# Nanobody variants against the YDG domain of ORTHRUS 2

A tryptophan on a β-strand, in a region that also holds leucines, valines and many charged side chains, was the landmark of the site examined here. The target was the YDG domain of the E3 ubiquitin-protein ligase ORTHRUS 2 from Arabidopsis thaliana, and the binder was a 124-residue nanobody.

Target sequence: VRNQGLLVGESWEDRLECRQWGAHFPHVAGIAGQSTYGAQSVALSGGYKDDEDHGEWFLYTGSGGRDLSGNKRTNKEQSFDQKFEKSNAALKLSCKLGYPVRVVRSHKEKRSAYAPEEGVRYDGVYRIEKCWRKVGVQGSFKVCRYLFVR

Starting nanobody: QVQLVESGGGLVQAGGSLRLSCAASGFTVSTDFMGWYRQAPGKQRELVAAIVDRDRAYYGDSVKGRFTISRGNAKNTVYLQMNSLSVEDTAVYYCARINFDSAGHSLNDLVDYWGQGTQVTVSS

The two are predicted to dock like this:
């Protein structure tokens, strides 16, 4: 419903404003969806070193696998494996069924040449062509990986 | 045993066209993710085009609109049609099978089998 007024290339200051326009609902989480009906959107915001953005396609990392207890809310180190559950399962279901997924890029993804210079930009619809688990770039724990293709 | 054999490279004038072929044996190209990569002198090998399930293909920015990847299932062959060639397209072109269970993290490192390569040289 909200998606009907959304134009590719529209930008917002952050994910909260982006949520207001219906491009990506969770203002903190990078994946919007549920395991029972799939994922509707993802945000590329620099949360995982495993991400690899090439514009019309990218390798995306699922959520989880980090100990955020106590004062570790900004912990970027993997402490255990990601699994295909919750949001990661939602992405897996969208991959299996070929569902379209809205993609938002944040300026916080500093390793990407395709990130906007400021704020958050809606970059249109992709589909997930493959999902798998693999030991991440940090070498100790598996991450869920997804190949997105426009 | 898996083999990938490229052919169709050569010397071509700028603005011209070439069609590269990659004959595969030991597996079926219609069920695998296949790609064409290239390596220009002094540069890293880069993905040029890939073909995934159901005829979906994706291309590097520098070749989109000029190059087309396709499959010939009857011949177990992957093709790269290259049009409007420029000197910047000069490189060794490699056929590749992409295996997401391989050891690497980047797309270049997800290749489990490479062809030997075919030279494409574009003259001005």
């Amino acid at each position: 419903v909200r998606n009907q007024g959304l134009l590719v290339g529209e930008s917002w200051e952050d994910r909260l404003e982006c949520r207001q326009w219906g491009a990506h609902f969770p203002h903190v989480a990078g994946i919007a969806g549920q395991s029972t009906y799939g994922a509707q959107s993802v945000a590329l915001s620099g949360g995982y070193k495993d991400d690899e953005d090439h514009g019309e396609w990218f390798l995306y990392t699922g959520s989880g696998g980090r100990d955020l207890s106590g004062n570790k809310r900004t912990n970027k180190e993997q402490s255990f494996d990601q699994k295909f559950e919750k949001s990661n399962a939602a992405l897996k279901l969208s991959c299996k069924l070929g569902y379209p997924v809205r993609v938002v890029r944040s300026h916080k993804e500093k390793r990407s040449a395709y990130a906007p210079e400021e704020g958050v930009r809606y970059d249109g619809v992709y589909r997930i062509e493959k999902c798998w688990r693999k030991v991440g770039v940090q070498g100790s724990f598996k991450v869920c990986r997804y190949l997105f293709v426009r | 045993q898996v083999q990938l054999v490229e052919s169709g490279g050569g010397l071509v004038q700028a603005g011209g066209s070439l069609r590269l072929s990659c004959a595969a044996s030991g597996f079926t190209v219609s069920t695998d993710f296949m790609g064409w990569y290239r390596q220009a002198p002094g540069k890293q090998r880069e993905l040029v085009a890939a073909i995934v399930d159901r005829d979906r293909a994706y291309y590097g920015d520098s070749v989109k609109g000029r190059f087309t990847i396709s499959r010939g299932n009857a011949k177990n062959t992957v093709y790269l049609q290259m049009n409007s060639l420029s000197v910047e397209d000069t490189a060794v072109y490699y056929c590749a099978r992409i295996n997401f269970d391989s050891a690497g993290h980047s797309l270049n490192d997800l290749v489990d089998y490479w062809g030997q390569g075919t030279q494409v040289t574009v003259s001005s």

All structures and effects on binding were computed, and none was checked by experiment. Numbering runs sequentially along each chain, with no antibody scheme applied. Every swap was made in the binder, whose variable loops are called CDR1, CDR2 and CDR3.

## Round 1: His105Asp

His105Asp, in CDR3, ranked worse than the starting design. It exchanged an imidazole ring for a short, negatively charged side chain. Neither version had a reliable position on the target, so contacts could not explain the difference.

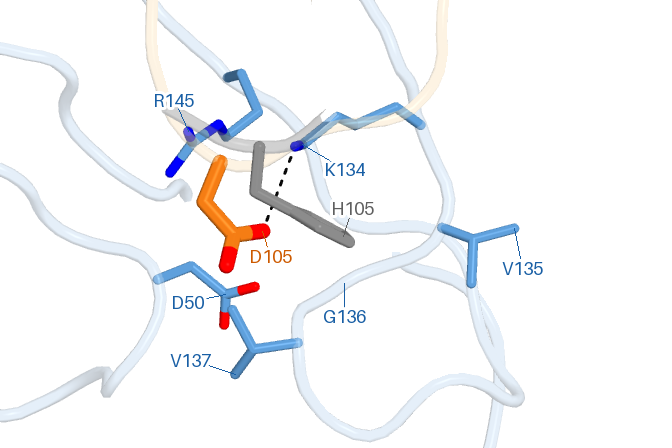
His105Asp, with the old side chain in gray, the new one in orange and target residues, including Asp50, Lys134 and Arg145, in blue. The close-ups each come from a single predicted structure, whose polar contacts are dashed; the text goes by what most predictions agree on, which may be fewer bonds.

## Round 2: His105Val

His105Val was predicted to diminish binding relative to the start. With a small, branched hydrophobic residue at this position, the nanobody's placement remained uncertain.

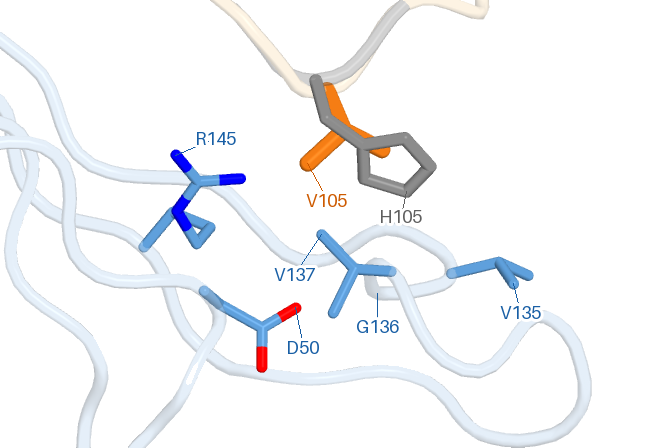
His105Val with target residues Asp50, Val135, Gly136, Val137 and Arg145.

## Round 3: Gly104Tyr

The CDR3 swap Gly104Tyr was predicted to destabilize the complex. Replacing glycine with tyrosine adds bulk and restricts the backbone, but the model was too uncertain to show whether either mattered.

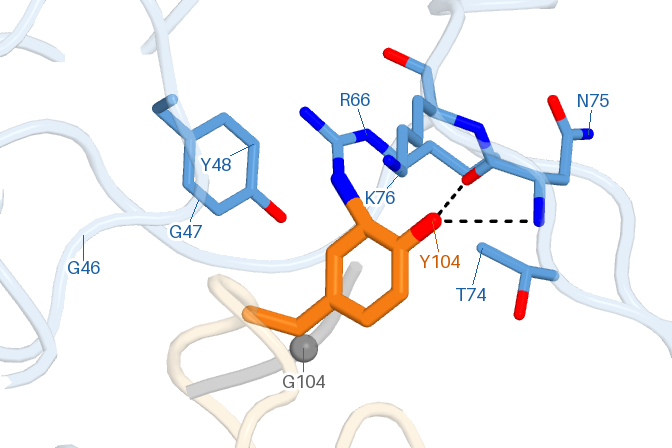
Gly104Tyr, with the old binder overlaid on the new pose, near target Tyr48, Arg66 and Lys76.

## Round 4: Tyr58Phe and His105Asp

Pairing Tyr58Phe in CDR2 with His105Asp gave a design that ranked worse than the start. Position 58 lost its hydroxyl but kept its ring, and no dependable interface emerged. His105Asp had already lost on its own, so the effect of phenylalanine stayed unclear.

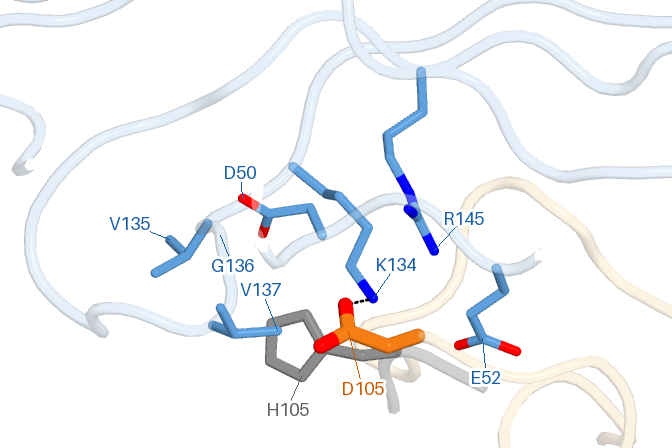
His105Asp with target residues including Glu52, Lys134 and Arg145.

## Round 5: His105Arg

With His105Arg, predicted binding diminished. A long, positive side chain thus joined the acidic and hydrophobic replacements in ranking below histidine, again without trustworthy contacts to interpret.

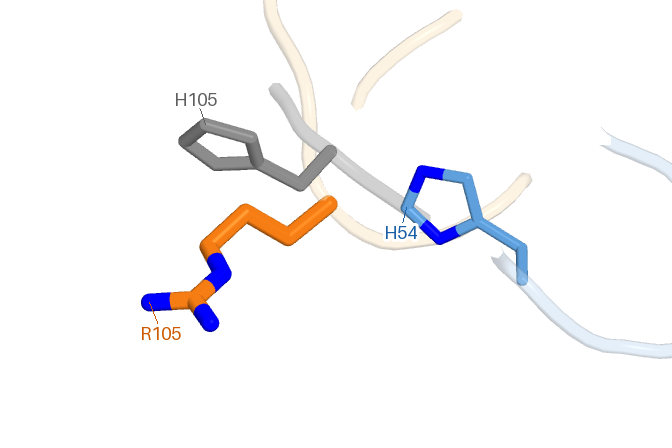
His105Arg near target His54, with the old binder superimposed on the new pose.

## Round 6: Phe100Trp and His105Thr

Phe100Trp and His105Thr together were predicted to destabilize the complex. One enlarged an aromatic side chain in CDR3, and the other put a small polar residue in the same loop. The binding geometry stayed unresolved, and neither swap could be blamed individually.

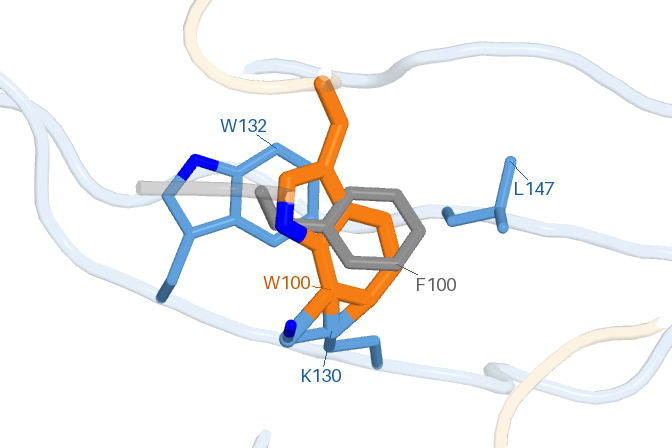
Phe100Trp with target Lys130, Trp132 and Leu147.

## Round 7: Ser102Gln

Ser102Gln ranked worse than the start. Glutamine gave this CDR3 position a longer reach for hydrogen bonding, but no partner could be assigned with confidence.

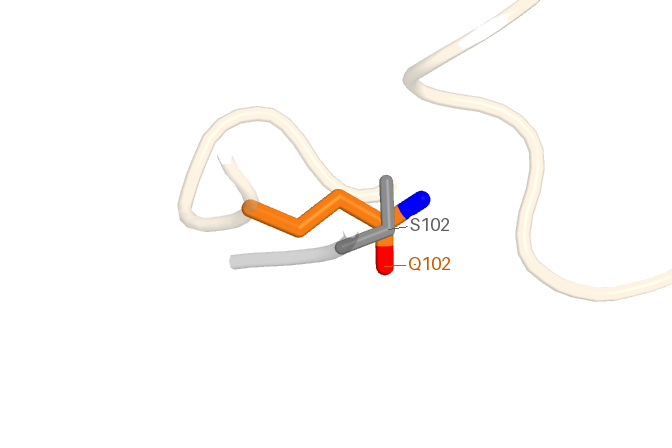
Ser102Gln, with the old binder overlaid on the new pose and no target residue close enough to draw.

## Round 8: Gly104Gln and Ser106Glu

The combination of Gly104Gln and Ser106Glu was predicted to diminish binding. Two small CDR3 residues became longer polar ones, adding a negative charge. The nanobody still lacked a settled orientation, leaving the cause open.

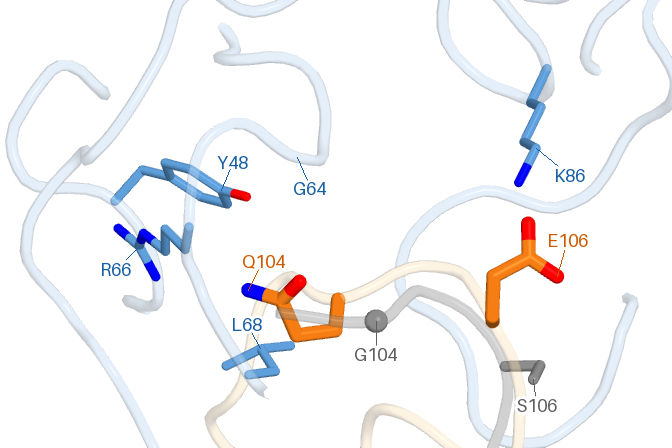
Gly104Gln and Ser106Glu near target Tyr48, Arg66 and Lys86, with the old binder superimposed on the new pose.

## Round 9: Arg56His and Gly104Tyr

Arg56His in CDR2, made alongside Gly104Tyr, ranked worse. It replaced a long cation with a mostly neutral ring while repeating the swap from round 3. No credible contacts accounted for the result, and the starting design remained the running best.

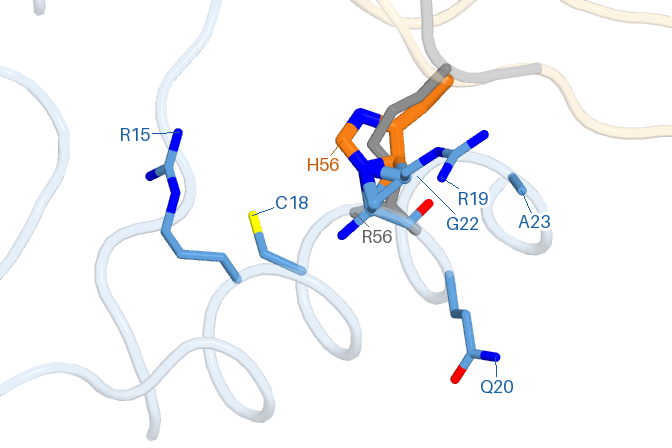
Arg56His, with the old binder overlaid on the new pose, near target Arg15, Cys18 and Arg19.

## Round 10: Tyr58Leu

Tyr58Leu was predicted to stabilize the complex greatly and became the running best. Whereas the tyrosine version had no reliable placement, the binder's Leu58 nestled against Trp57, Leu147 and Val149, all on strands of the target.

These side chains form a hydrophobic patch, a natural partner for leucine. Tyrosine may have been too long or rigid to fit there. Its hydroxyl was perhaps not the only obstacle, since phenylalanine had not settled the interface in round 4, although a second swap clouded that comparison.

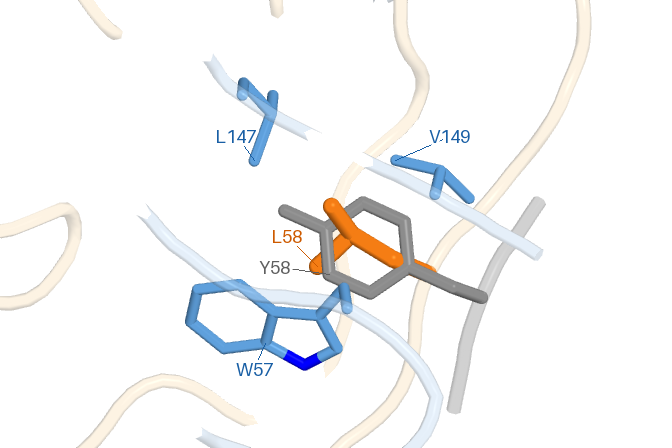
Tyr58Leu with target Trp57, Leu147 and Val149.

## Round 11: Val52Arg

Made on the Leu58 design, Val52Arg ranked far worse. The CDR2 valine had rested against the target's Glu129, and with arginine the model no longer placed the nanobody reliably. Arginine can pair with glutamate, but it needs room and a suitable angle. This position probably lay too close to the target for so long a side chain.

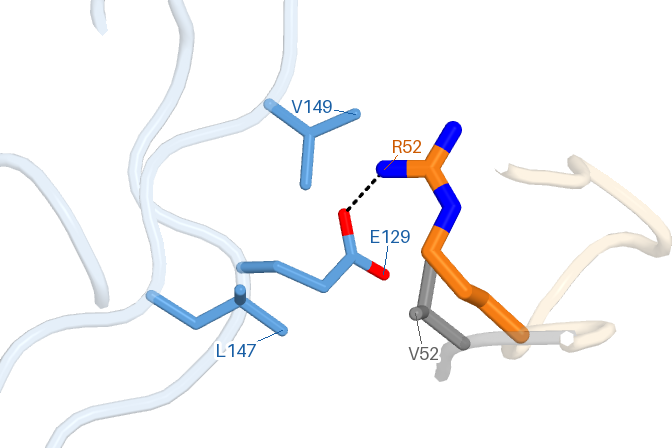
Val52Arg with target Glu129, Leu147 and Val149.

## Round 12: Ala103Asp and His105Asp

Ala103Asp plus His105Asp was predicted to diminish binding sharply. In the running best, Ala103 only grazed the target's Lys134, while His105 lay against target Gly136 and Val137 and made a backbone hydrogen bond to Arg145.

With both aspartates, the interface became uncertain. The nearby lysine and arginine were evidently not enough to make the added acids favorable, possibly because carboxylates are costly to strip of water. Neither swap was kept.

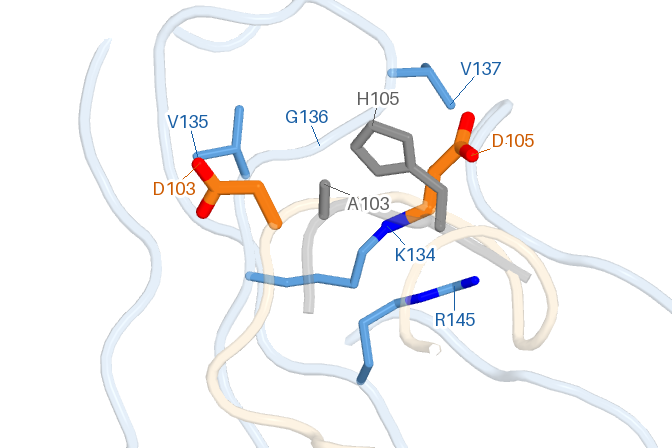
His105Asp and Ala103Asp with target Lys134 through Val137 and Arg145.

## Round 13: Leu58Val and Leu110Gly

Together, Leu58Val and Leu110Gly were predicted to destabilize the complex severely. Leu58 had covered the target's Trp57, Leu147 and Val149, whereas Leu110 in CDR3 had merely brushed Trp132 and Lys134. The variant had no well-defined docking arrangement.

Valine may have been too short to span the hydrophobic patch, or glycine may have loosened CDR3. The round could not separate these possibilities, and both leucines stayed.

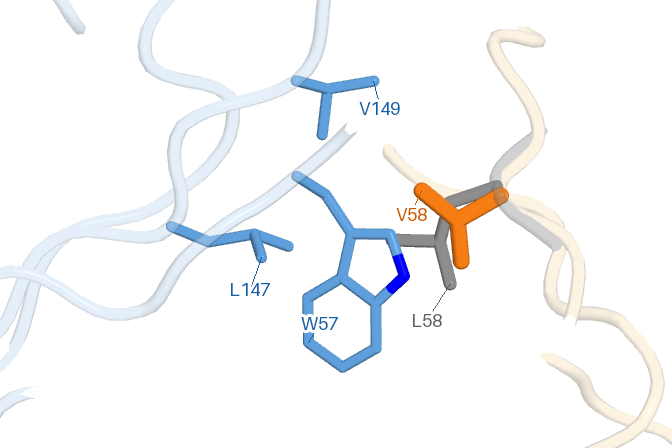
Leu58Val with target Trp57, Leu147 and Val149.

## Round 14: Val52Ser and His105Asp

Val52Ser with His105Asp ranked better, and both swaps joined Leu58 in the running best. Ser52 kept valine's contact with the target's Glu129 and added a hydrogen bond to it. Asp105 retained the backbone hydrogen bond to target Arg145 but gave up histidine's packing against Gly136 and Val137.

Elsewhere, the binder's Phe33 came against target Glu129, and its Phe100 gained contact with target Leu147 while losing a backbone hydrogen bond to Lys134. A small hydroxyl suits a nearby carboxylate, so serine was a plausible source of the gain, especially as earlier Asp105 designs had lost. However, no variant tested Val52Ser alone.

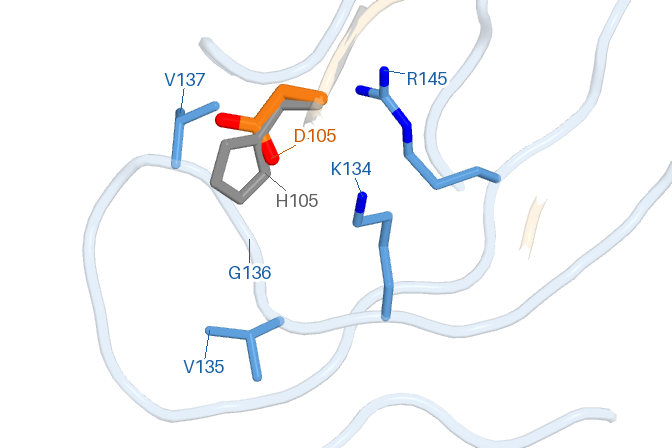
His105Asp with target Lys134, Val135, Gly136, Val137 and Arg145.

## Round 15: Asp105Gln and Ser106Tyr

Asp105Gln and Ser106Tyr were predicted to boost binding and were carried forward. Gln105 preserved the backbone hydrogen bond to target Arg145 and restored packing against Gly136 and Val137. It also formed hydrogen bonds from its side chain to Arg145 and the backbone of Val135.

Ser106 had only skimmed the target's Glu52 and Leu59. Tyr106 lay against Asp50, Glu52 and Val137 and hydrogen-bonded to the backbone of Lys49. The binder's Phe100 also regained its backbone bond to target Lys134. Longer, neutral side chains appeared to reach polar groups that the short ones had missed, though the credit belonged to the pair.

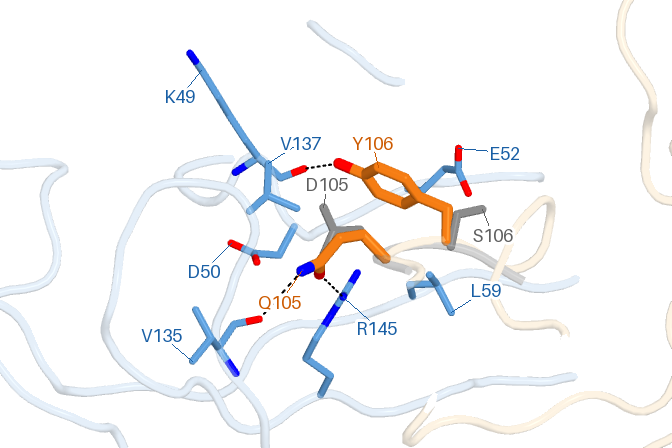
Asp105Gln and Ser106Tyr with target residues including Lys49, Asp50, Glu52, Val135 and Arg145.

## Round 16: Gln105Asp and Tyr106Asp

The variant carrying Gln105Asp and Tyr106Asp ranked far worse than the running best and was dropped. Asp105 lost glutamine's contacts with target Val135, Gly136, Val137 and Arg145, instead touching Lys134 and forming a backbone hydrogen bond to it. Asp106 lost tyrosine's contacts and placed a negative charge near the target's Glu52.

The changes spread across the interface. The binder's Leu58 lost contact with target Val149, its Phe100 lost both the Lys134 bond and the Leu147 contact, and its Asp53 approached the like-charged target Glu129. New packing of binder Phe33 against Leu147 and binder Leu110 against Trp132 did not compensate. This variant differed from the round 14 design only by aspartate in place of serine at 106, so repulsion from Glu52 was a plausible contributor.

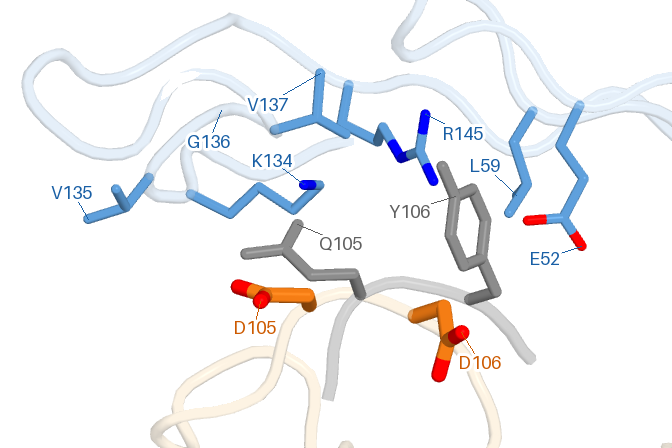
Gln105Asp and Tyr106Asp with target residues including Glu52, Leu59, Lys134 and Arg145.

## The overall best design

The round 15 design was the best overall and ranked far better than the start, with a confidently modeled interface. It carried Val52Ser, Tyr58Leu, His105Gln and Ser106Tyr.

Final nanobody: QVQLVESGGGLVQAGGSLRLSCAASGFTVSTDFMGWYRQAPGKQRELVAAISDRDRALYGDSVKGRFTISRGNAKNTVYLQMNSLSVEDTAVYYCARINFDSAGQYLNDLVDYWGQGTQVTVSS

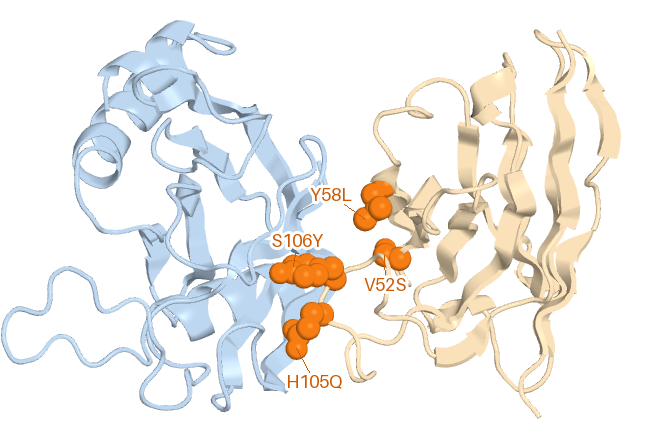
The whole final complex, with the target in pale blue, the binder in pale orange and side chains that differ from the start as orange spheres.

## What the target wanted from a binder

The predictions favored hydrophobic cover for the target's Trp57, Leu147 and Val149. Leucine at binder position 58 was the only improvement traced to a single swap. The binder's Leu47 and Leu107 also met Trp57, while its Phe100 lay across Lys130, Trp132 and Leu147.

Around the target's Glu129, the favored design had a small hydrogen-bond donor at binder position 52, with salt bridges supplied by the binder's unchanged Arg54 and Arg56. In CDR3, the backbone at positions 100, 102 and 104 bonded to target Lys134. Beside them, the predictions preferred glutamine at 105 together with tyrosine at 106, neutral residues able both to pack and to form hydrogen bonds.

The predictions disfavored tyrosine at binder position 58, arginine at 52, shortening Leu58 and Leu110 together, and paired aspartates in CDR3, including one facing the target's Glu52. A nearby opposite charge was a poor guide by itself, and the better-ranked designs appeared to match side-chain size and hydrogen bonding to the local surface.